The target was a conserved domain protein from Paenibacillus.

Target sequence: MLVKWLEPVIESECEEINDQLLHNENGEVYSSVITIIKKNVNLDENESYELENCFLVAIRNAVEVSYRKGLIDGISIYRK

Starting nanobody, numbered sequentially rather than by an antibody scheme: EVQLVESGGGLVQPGGSLTLSCAASGFTVRSDPMAWYRQAPGKKRELVAGIGVSGITKYMDSVKGRFTISRDNAKNSVYLQMNSLRAEDTAVYYCATERVPSGEVYSVWGQGTLVTVSS

Here is the predicted structure of the unmutated complex.
């Protein structure tokens, strides 16, 4: 499907998208989820650190899956 | 390529202070959880301190109140300020990234920086 030599470009774009999601205005949703959880569950510092890390991994995975899907769908549109 | 280079270790007397530095390249420290680990001869590598993307920190119990982890996004670097050093803090200190949600560390380790606390 995708050409293997595109992988470095995909990886670079996904790193940039991930960084933008965490630190731009669009990152407010991520921060709000963390805040809501901390208000409703008593977590110590270690638990809060691990919870945050789990969300960060999930975000990275979602960015990669969505980016690849969008690329594939875009190619399919041009082939029609 | 992800690289982490630790520096700042040295010989210090008990009660003294050191600041360790970790320079990162190939990724940005502002978007990853970062940590300091240490390993003394004959012991397992142990987590010393971690700092999350939001700035939340964690510390092992024996260093709490004495060590401070911090991040400088402009220099793409992480620091460990170590105060009130004790002989038990003698170890090689390593910087790492923590991108694994199950508590396993996916880390690029440099060669580490040696901290020796001795009279």
């Amino acid at each position: 499907m995708l050409v293997k030599w595109l992988e470095p470009v995909i990886e670079s774009e996904c790193e940039e998208i991930n960084d933008q999601l965490l630190h731009n205005e669009n990152g407010e949703v991520y921060s709000s989820v963390i805040t809501i959880i901390k208000k409703n569950v008593n977590l110590d510092e270690n638990e809060s650190y691990e919870l945050e890390n789990c969300f960060l991994v999930a975000i990275r995975n979602a960015v990669e899956v969505s980016y690849r899907k969008g690329l594939i769908d875009g190619i399919s549109i041009y082939r029609k | 390529e992800v690289q982490l280079v630790e520096s700042g270790g040295g010989l210090v007397q008990p009660g003294g202070s050191l600041t360790l530095s970790c320079a990162a390249s190939g990724f940005t420290v502002r978007s990853d959880p970062m940590a300091w680990y240490r390993q003394a001869p004959g012991k397992k590598r142990e987590l010393v301190a971690g700092i999350g993307v939001s700035g939340i920190t964690k510390y092992m119990d024996s260093v709490k109140g004495r060590f401070t982890i911090s991040r400088d996004n402009a220099k793409n670097s992480v620091y460990l300020q170590m105060n009130s050093l004790r002989a038990e803090d003698t170890a090689v200190y390593y910087c790492a990234t923590e991108r694994v949600p199950s508590g396993e560390v996916y880390s690029v380790w440099g060669q580490g920086t040696l901290v020796t606390v001795s009279s």

All structures and effects on binding described here were predicted by computation, not measured.

The first design, Pro101Ser in the binder's CDR3, was predicted to be tolerated but no better, so the starting sequence remained the incumbent, the best design so far. Proline had rested against target Val57, whereas serine only grazed target Glu11 and Glu64. Neighbouring residues may have compensated, as binder Val100 now lay against target Arg60 and binder Ser102 made a backbone hydrogen bond to Glu64.

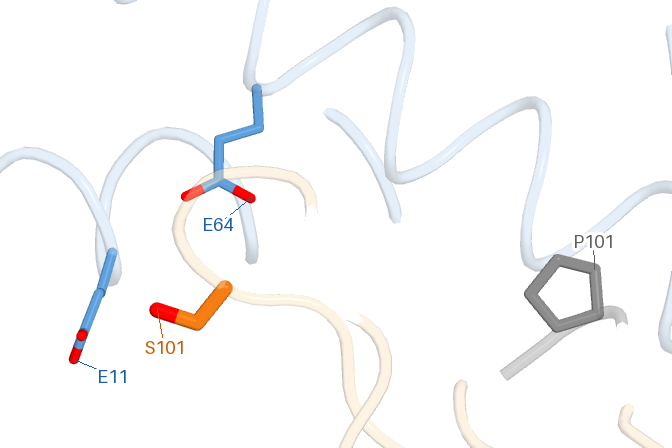
Pro101Ser near target Glu11 and Glu64, with the old binder laid onto the new pose (old side chain gray, new one orange, target residues blue). In every panel, a dashed line is a polar contact in that particular model; the discussion ignores those that don't recur across predictions.

Asp32Asn, in CDR1, ranked better and became the incumbent. A salt bridge to target Arg60 gave way to a hydrogen bond with the same residue. Because the target also presents acidic Glu15 and Asp19 to this loop, a neutral amide plausibly kept hold of the arginine while avoiding repulsion from its surroundings.

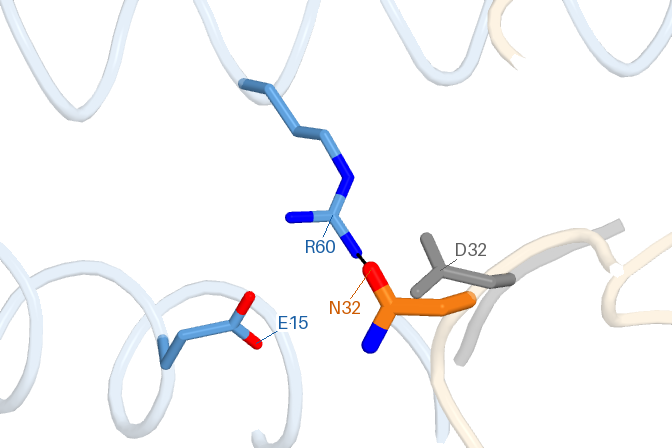
Asp32Asn with target Glu15 and Arg60.

Val100Met, in CDR3, left the ranking about the same and was not kept. Valine had packed against target Asn53, Cys54 and Val57, while methionine retained only Val57. The longer, more flexible hydrophobic side chain apparently offered nothing extra.

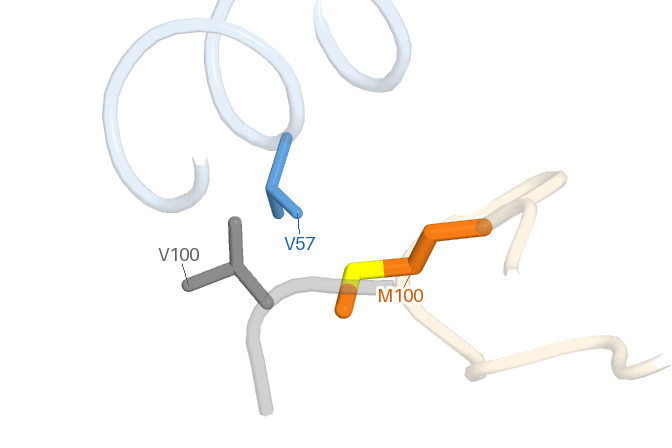
Val100Met beside target Val57, with the old binder laid onto the new pose.

With Ser54Tyr, in CDR2, the modelled interaction became weaker, and serine was retained. Tyrosine preserved the contact with target Ile34 and the backbone hydrogen bonds to target Lys38 and Glu52. It also packed against the target's Leu22, Ser31 and Glu52 and hydrogen-bonded to the Leu22 backbone. However, serine's side-chain hydrogen bond to Glu52 disappeared, suggesting that added bulk could not make up for a small, well-placed hydroxyl.

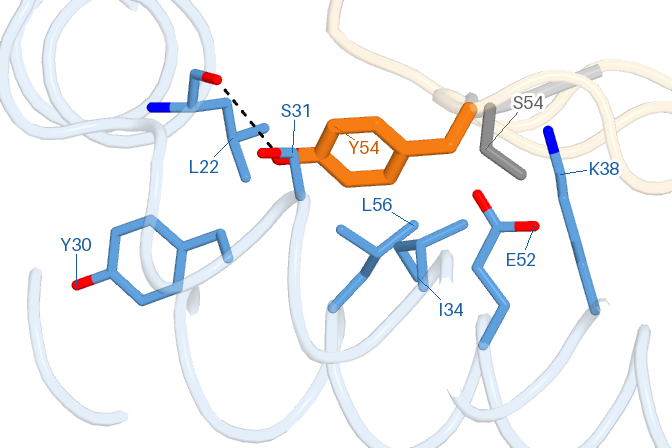
Ser54Tyr among target Leu22, Tyr30, Ser31, Ile34, Lys38, Glu52 and Leu56.

Thr57Val, also in CDR2, was computed to be neutral, and the incumbent stood. Threonine had only brushed target Glu45 and Tyr49, and the similarly shaped valine brushed Glu45 alone, so the hydroxyl seemed to matter little. Elsewhere, binder Arg99 gained a salt bridge to target Glu11.

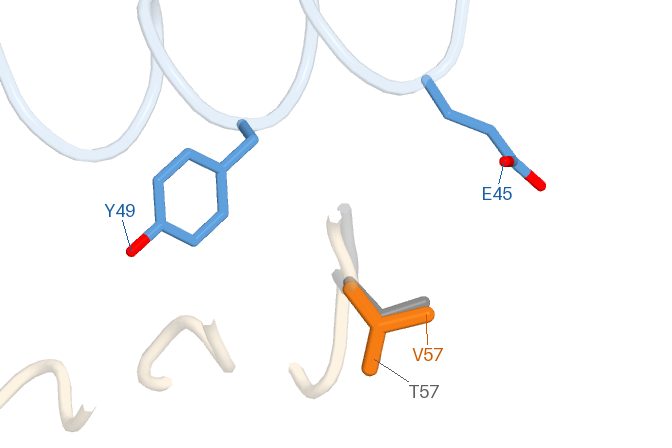
Thr57Val near target Glu45 and Tyr49.

The CDR1 pair Arg30His + Asn32Gln ranked far worse and was discarded. In the incumbent, Arg30 formed a salt bridge with target Asp19 and held target His23 through packing and a backbone hydrogen bond, while Asn32 hydrogen-bonded to target Arg60. The variant could not be placed reliably on the target. Loss of the positive charge, a misplaced longer amide, or both could have been responsible.

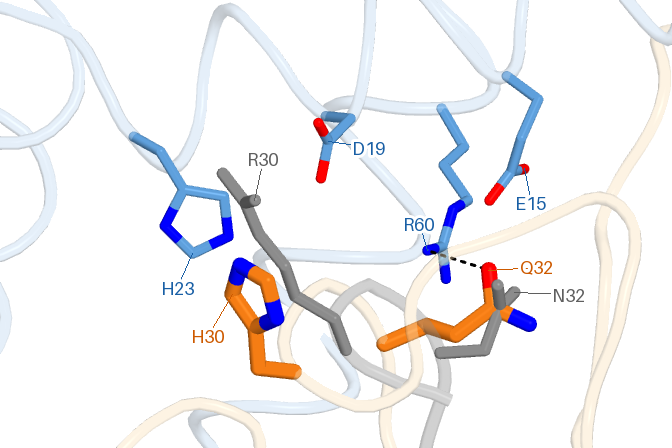
Arg30His + Asn32Gln with target Glu15, Asp19, His23 and Arg60.

Ser31Glu, in the same loop, was predicted to be severely damaging and was dropped. Serine had fitted against target Asp19, hydrogen-bonding to it and to target His23, with a backbone hydrogen bond to target Arg60. No dependable binding mode emerged for glutamate, which would probably have crowded this site and put a negative charge beside Asp19.

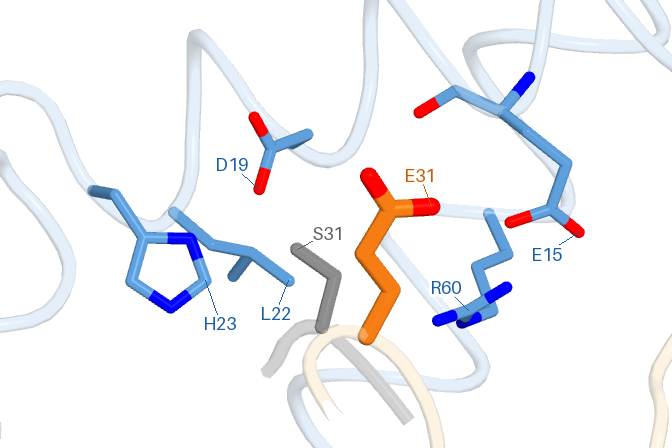
Ser31Glu with target Glu15, Asp19, Leu22, His23 and Arg60.

Ile51Glu + Ser54Asn, in CDR2, was computed to be strongly unfavorable and was not carried forward. Ile51 had scarcely reached target Tyr49, whereas Ser54 had engaged target Ile34, Lys38 and Glu52. The new complex was too uncertain for its contacts to be read. A charge in place of isoleucine might have disturbed the nanobody's own packing, or asparagine might have fitted serine's site poorly.

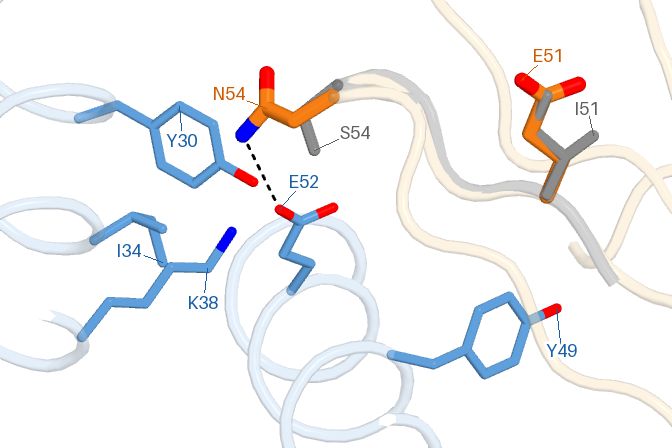
Ile51Glu + Ser54Asn with target Tyr30, Ile34, Lys38, Tyr49 and Glu52.

Thr28Ser + Ser102Tyr, spanning CDR1 and CDR3, was predicted to be advantageous and became the incumbent. Neither original residue had made a stable contact with the target. Ser28 now formed a backbone hydrogen bond to target Glu15, and Tyr102 hydrogen-bonded to target Glu7 and lay against target Arg68, a common partner for an aromatic ring. Binder Val53 and Ser54 also gained contacts with target Tyr30, although binder Asn32 lost its bond to target Arg60. Recruiting idle positions probably helped, but neither replacement was tested alone.

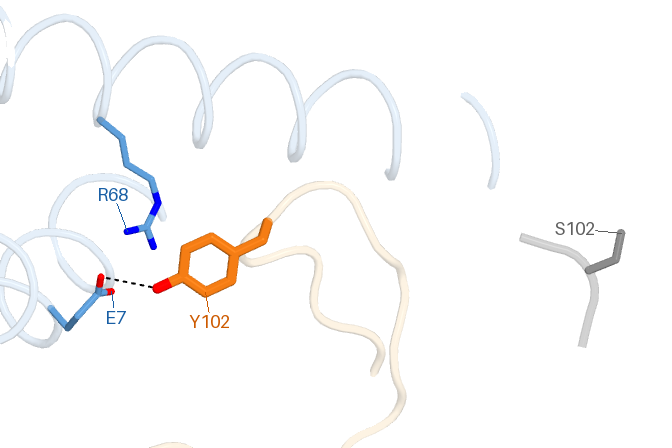
Ser102Tyr with target Glu7 and Arg68, the old binder being laid onto the new pose.

The design carrying Gly52Lys + Ser54Trp in CDR2 was predicted to bind much more weakly and was set aside. Where glycine had hardly met target Tyr49 and Glu52, lysine packed against both and hydrogen-bonded to target Asn53. Tryptophan spread over a target patch including Leu22, Tyr30, Phe55 and Leu56 but, like tyrosine earlier, gave up the side-chain hydrogen bond to Glu52. Binder Ser31, Val53 and Ile56 lost contacts with target Asn18, Tyr30 and Lys38, respectively, suggesting that the extra bulk shifted the surrounding loops.

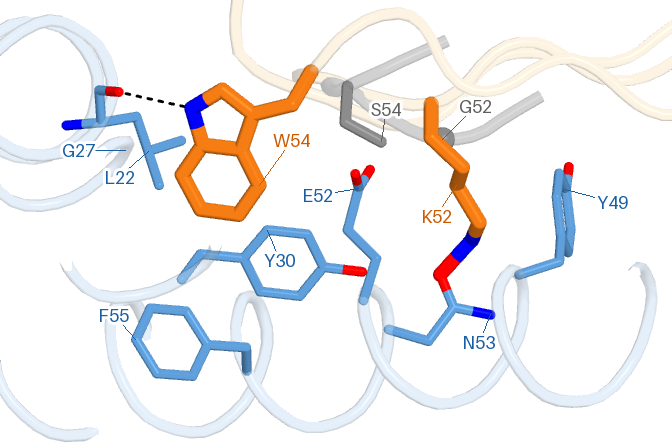
Gly52Lys + Ser54Trp among target Leu22, Gly27, Tyr30, Tyr49, Glu52, Asn53 and Phe55.

Arg99Phe + Val105Leu, in CDR3, ranked far below the incumbent and was rejected. Arg99 had formed salt bridges with target Glu11 and Glu15 despite lying near the like charge of target Arg60. Phenylalanine packed against Arg60 but could form neither bridge. Position 105 went from a faint contact with target Val57 to no consistent contact, and several CDR1 and CDR2 contacts changed. The lost charge pairing seemed the likeliest cause, although this design did not isolate it.

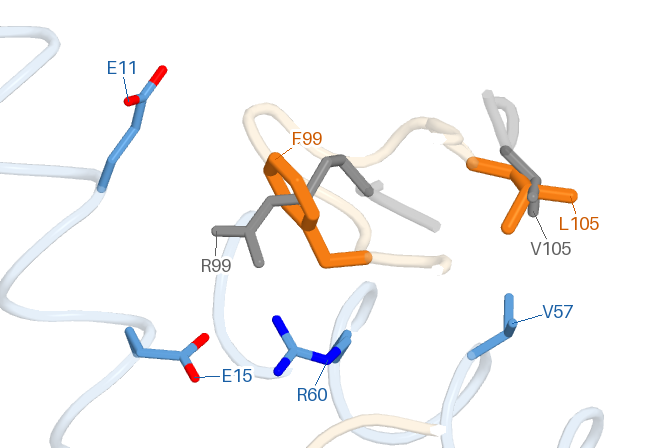
Arg99Phe + Val105Leu with target Glu11, Glu15, Val57 and Arg60.

Arg30Gln + Gly52Lys made the modelled interaction far weaker, leaving the incumbent in place. No trustworthy arrangement of the complex was obtained. Glutamine could not have reproduced arginine's salt bridge to target Asp19, and lysine introduced a long side chain near target Tyr49 and Glu52. Both positions had been altered in earlier unfavorable pairs, so their separate effects remained unresolved.

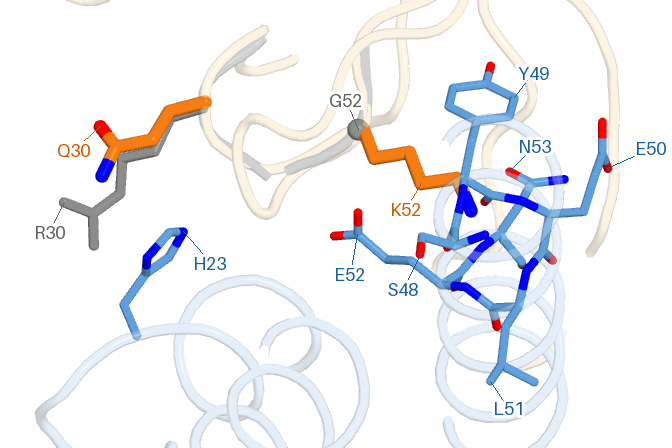
Arg30Gln + Gly52Lys laid onto the earlier design's pose, with target His23 and Ser48 through Asn53.

Pro101Ser, applied to the current incumbent, ranked about level with it and was not adopted. Proline had only skimmed target Glu64 and Arg68, and serine skimmed Glu64. Hydrogen bonds gained by binder Asn32 and Tyr102 may have offset those lost by binder Arg30, Ser31 and Ser54.

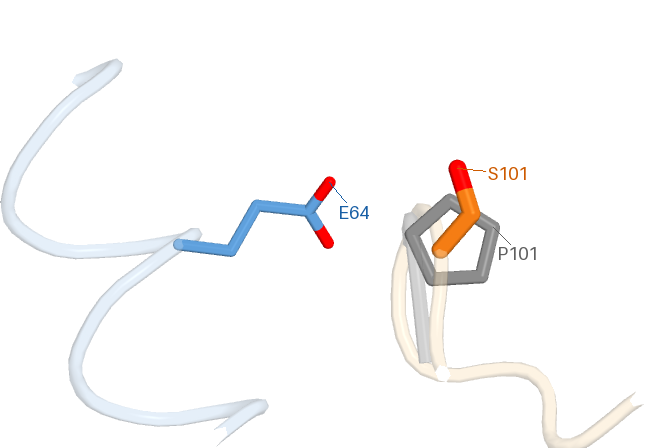
Pro101Ser beside target Glu64.

Ser31Thr + Pro101Leu was predicted to be tolerated, without displacing the incumbent. Threonine still rested against target Asp19 but exchanged serine's hydrogen bonds to target Asn18, Asp19 and His23 for bonds to target Glu15 and, through backbone, Arg60. Leucine remained as peripheral as proline, while binder Tyr102 and Gly103 gained backbone hydrogen bonds to target Glu64 and Asn61, and CDR2 lost its contacts with target Tyr30. A small hydroxyl residue at position 31 thus appeared able to find alternative partners.

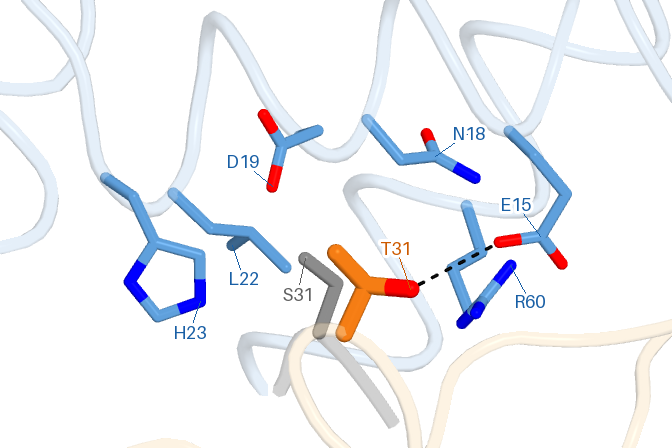
Ser31Thr among target Glu15, Asn18, Asp19, Leu22, His23 and Arg60.

Phe27His + Gly50Phe, in CDR1 and CDR2, was computed to be highly unfavorable and was abandoned. The original residues had made only glancing contact with target Glu15 and Tyr49, respectively, and the variant's position on the target was uncertain. The contacts therefore did not explain the result, though either replacement might have distorted the nanobody's loops.

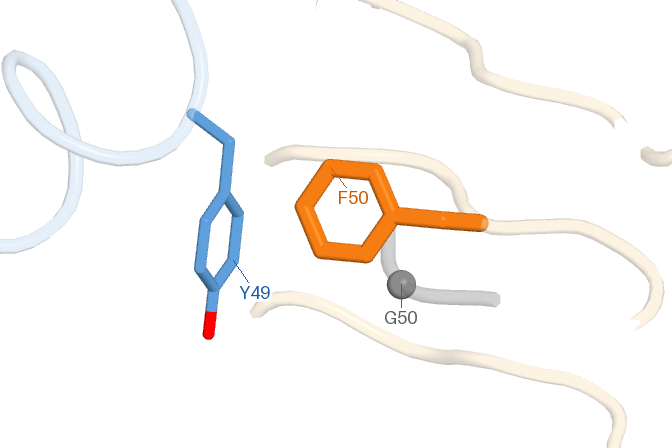
Gly50Phe beside target Tyr49.

With Gly52Thr, the nanobody was predicted to bind more tightly, and this design became the incumbent. Threonine packed against target Tyr49 and Glu52, which glycine had barely approached, and hydrogen-bonded to Glu52. Binder Asn32 regained its bond to target Arg60, while the CDR2 contacts with target Tyr30 and a hydrogen bond from binder Arg30 to target His23 were lost. Lysine had reached the same surface in an unfavorable pair, so the benefit plausibly lay in filling the gap with a compact hydrogen-bond donor.

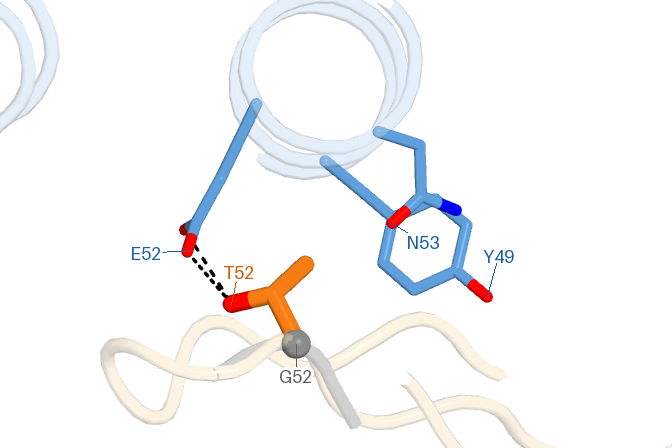
Gly52Thr with target Tyr49, Glu52 and Asn53.

Pro33Thr + Pro101Leu strengthened the modelled interaction, and both replacements were carried forward. In CDR1, Pro33 had leaned on target Leu56, whereas threonine packed against target Tyr49 and Asn53 and made a hydrogen bond to Asn53 that proline's side chain cannot form. Binder Glu98 also bonded to Asn53, and binder Val53 and Ser54 recovered their contacts with target Tyr30. Leu101 stayed at the fringe of target Glu64 and Arg68. The contacts pointed toward Thr33, but no design tested it alone.

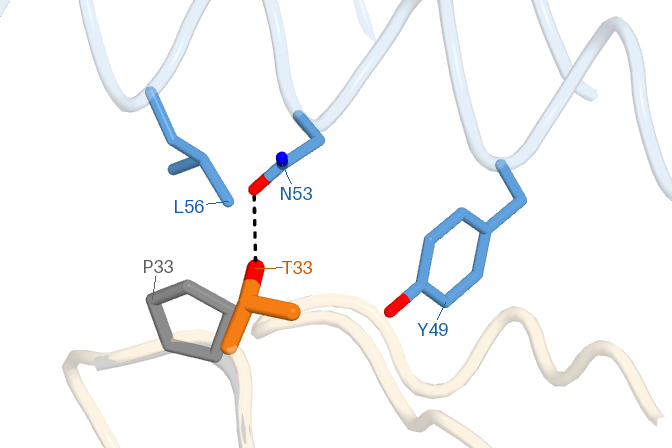
Pro33Thr with target Tyr49, Asn53 and Leu56.

Ser31His + Ser54Asn ranked far worse and was not kept. Histidine packed against target Asp19, Leu22 and His23 and still hydrogen-bonded to Asp19, but lost serine's bonds to target Asn18, His23 and Arg60. Asparagine held target Glu52 while losing target Tyr30, Ile34 and Lys38. Binder Arg30 and Val53 also let go of His23 and Tyr30, respectively. Larger residues seemed to fit poorly at one or both sites, even with the bonds to the acidic residues preserved.

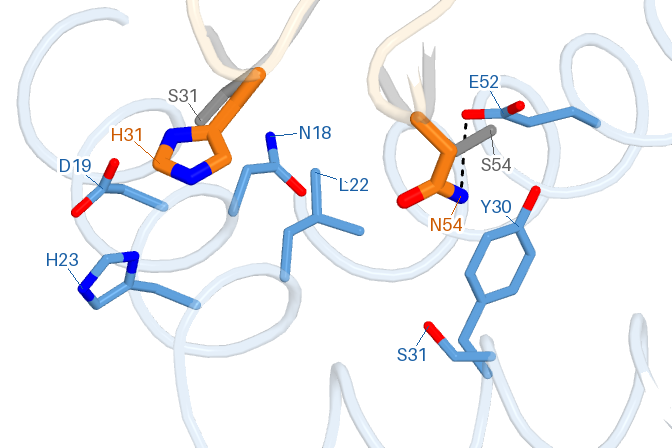
Ser31His + Ser54Asn with the target's Asn18, Asp19, Leu22, His23, Tyr30, Ser31 and Glu52.

The best design overall carried Thr28Ser + Asp32Asn + Pro33Thr + Gly52Thr + Pro101Leu + Ser102Tyr. It ranked far better than the starting nanobody, and its interface was predicted with confidence.

Final sequence: EVQLVESGGGLVQPGGSLTLSCAASGFSVRSNTMAWYRQAPGKKRELVAGITVSGITKYMDSVKGRFTISRDNAKNSVYLQMNSLRAEDTAVYYCATERVLYGEVYSVWGQGTLVTVSS

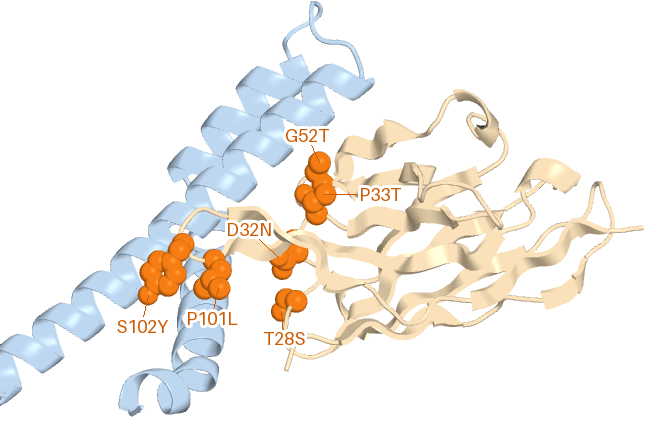
The whole final complex, with the target pale blue, the binder pale orange and the side chains that differ from the start as orange spheres.

On this helical, acid-rich surface, the predictions favored small polar side chains at the centre of the interface and positive charges around it. In CDR1, that meant serine or threonine at position 31 beside target Asp19, asparagine rather than aspartate at 32 between target Glu15 and Arg60, and probably threonine at 33 against target Tyr49 and Asn53. In CDR2, Thr52 and Ser54 offered hydroxyls to target Glu52, while Val53 supplied hydrophobic packing against target Leu22, Tyr30 and Leu56, and Ile56 against target Lys38, Ser48 and Tyr49. Binder Arg30 paired with target Asp19, binder Lys58 (never varied) with target Glu50, and binder Arg99 with target Glu11 and Glu15. Binder Ser28 and Tyr102 were favored as a pair, and positions 57, 100 and 101 accepted the replacements tried.

The predictions disfavored glutamate at binder position 31 and tyrosine at 54. With less certainty, because the evidence came from paired replacements, they also argued against removing Arg30 or Arg99, charging position 51, or placing larger residues such as histidine at 31, phenylalanine at 50, lysine at 52 and asparagine or tryptophan at 54. In these closely fitted loops, they favored short, well-placed hydrogen-bonding side chains over added bulk.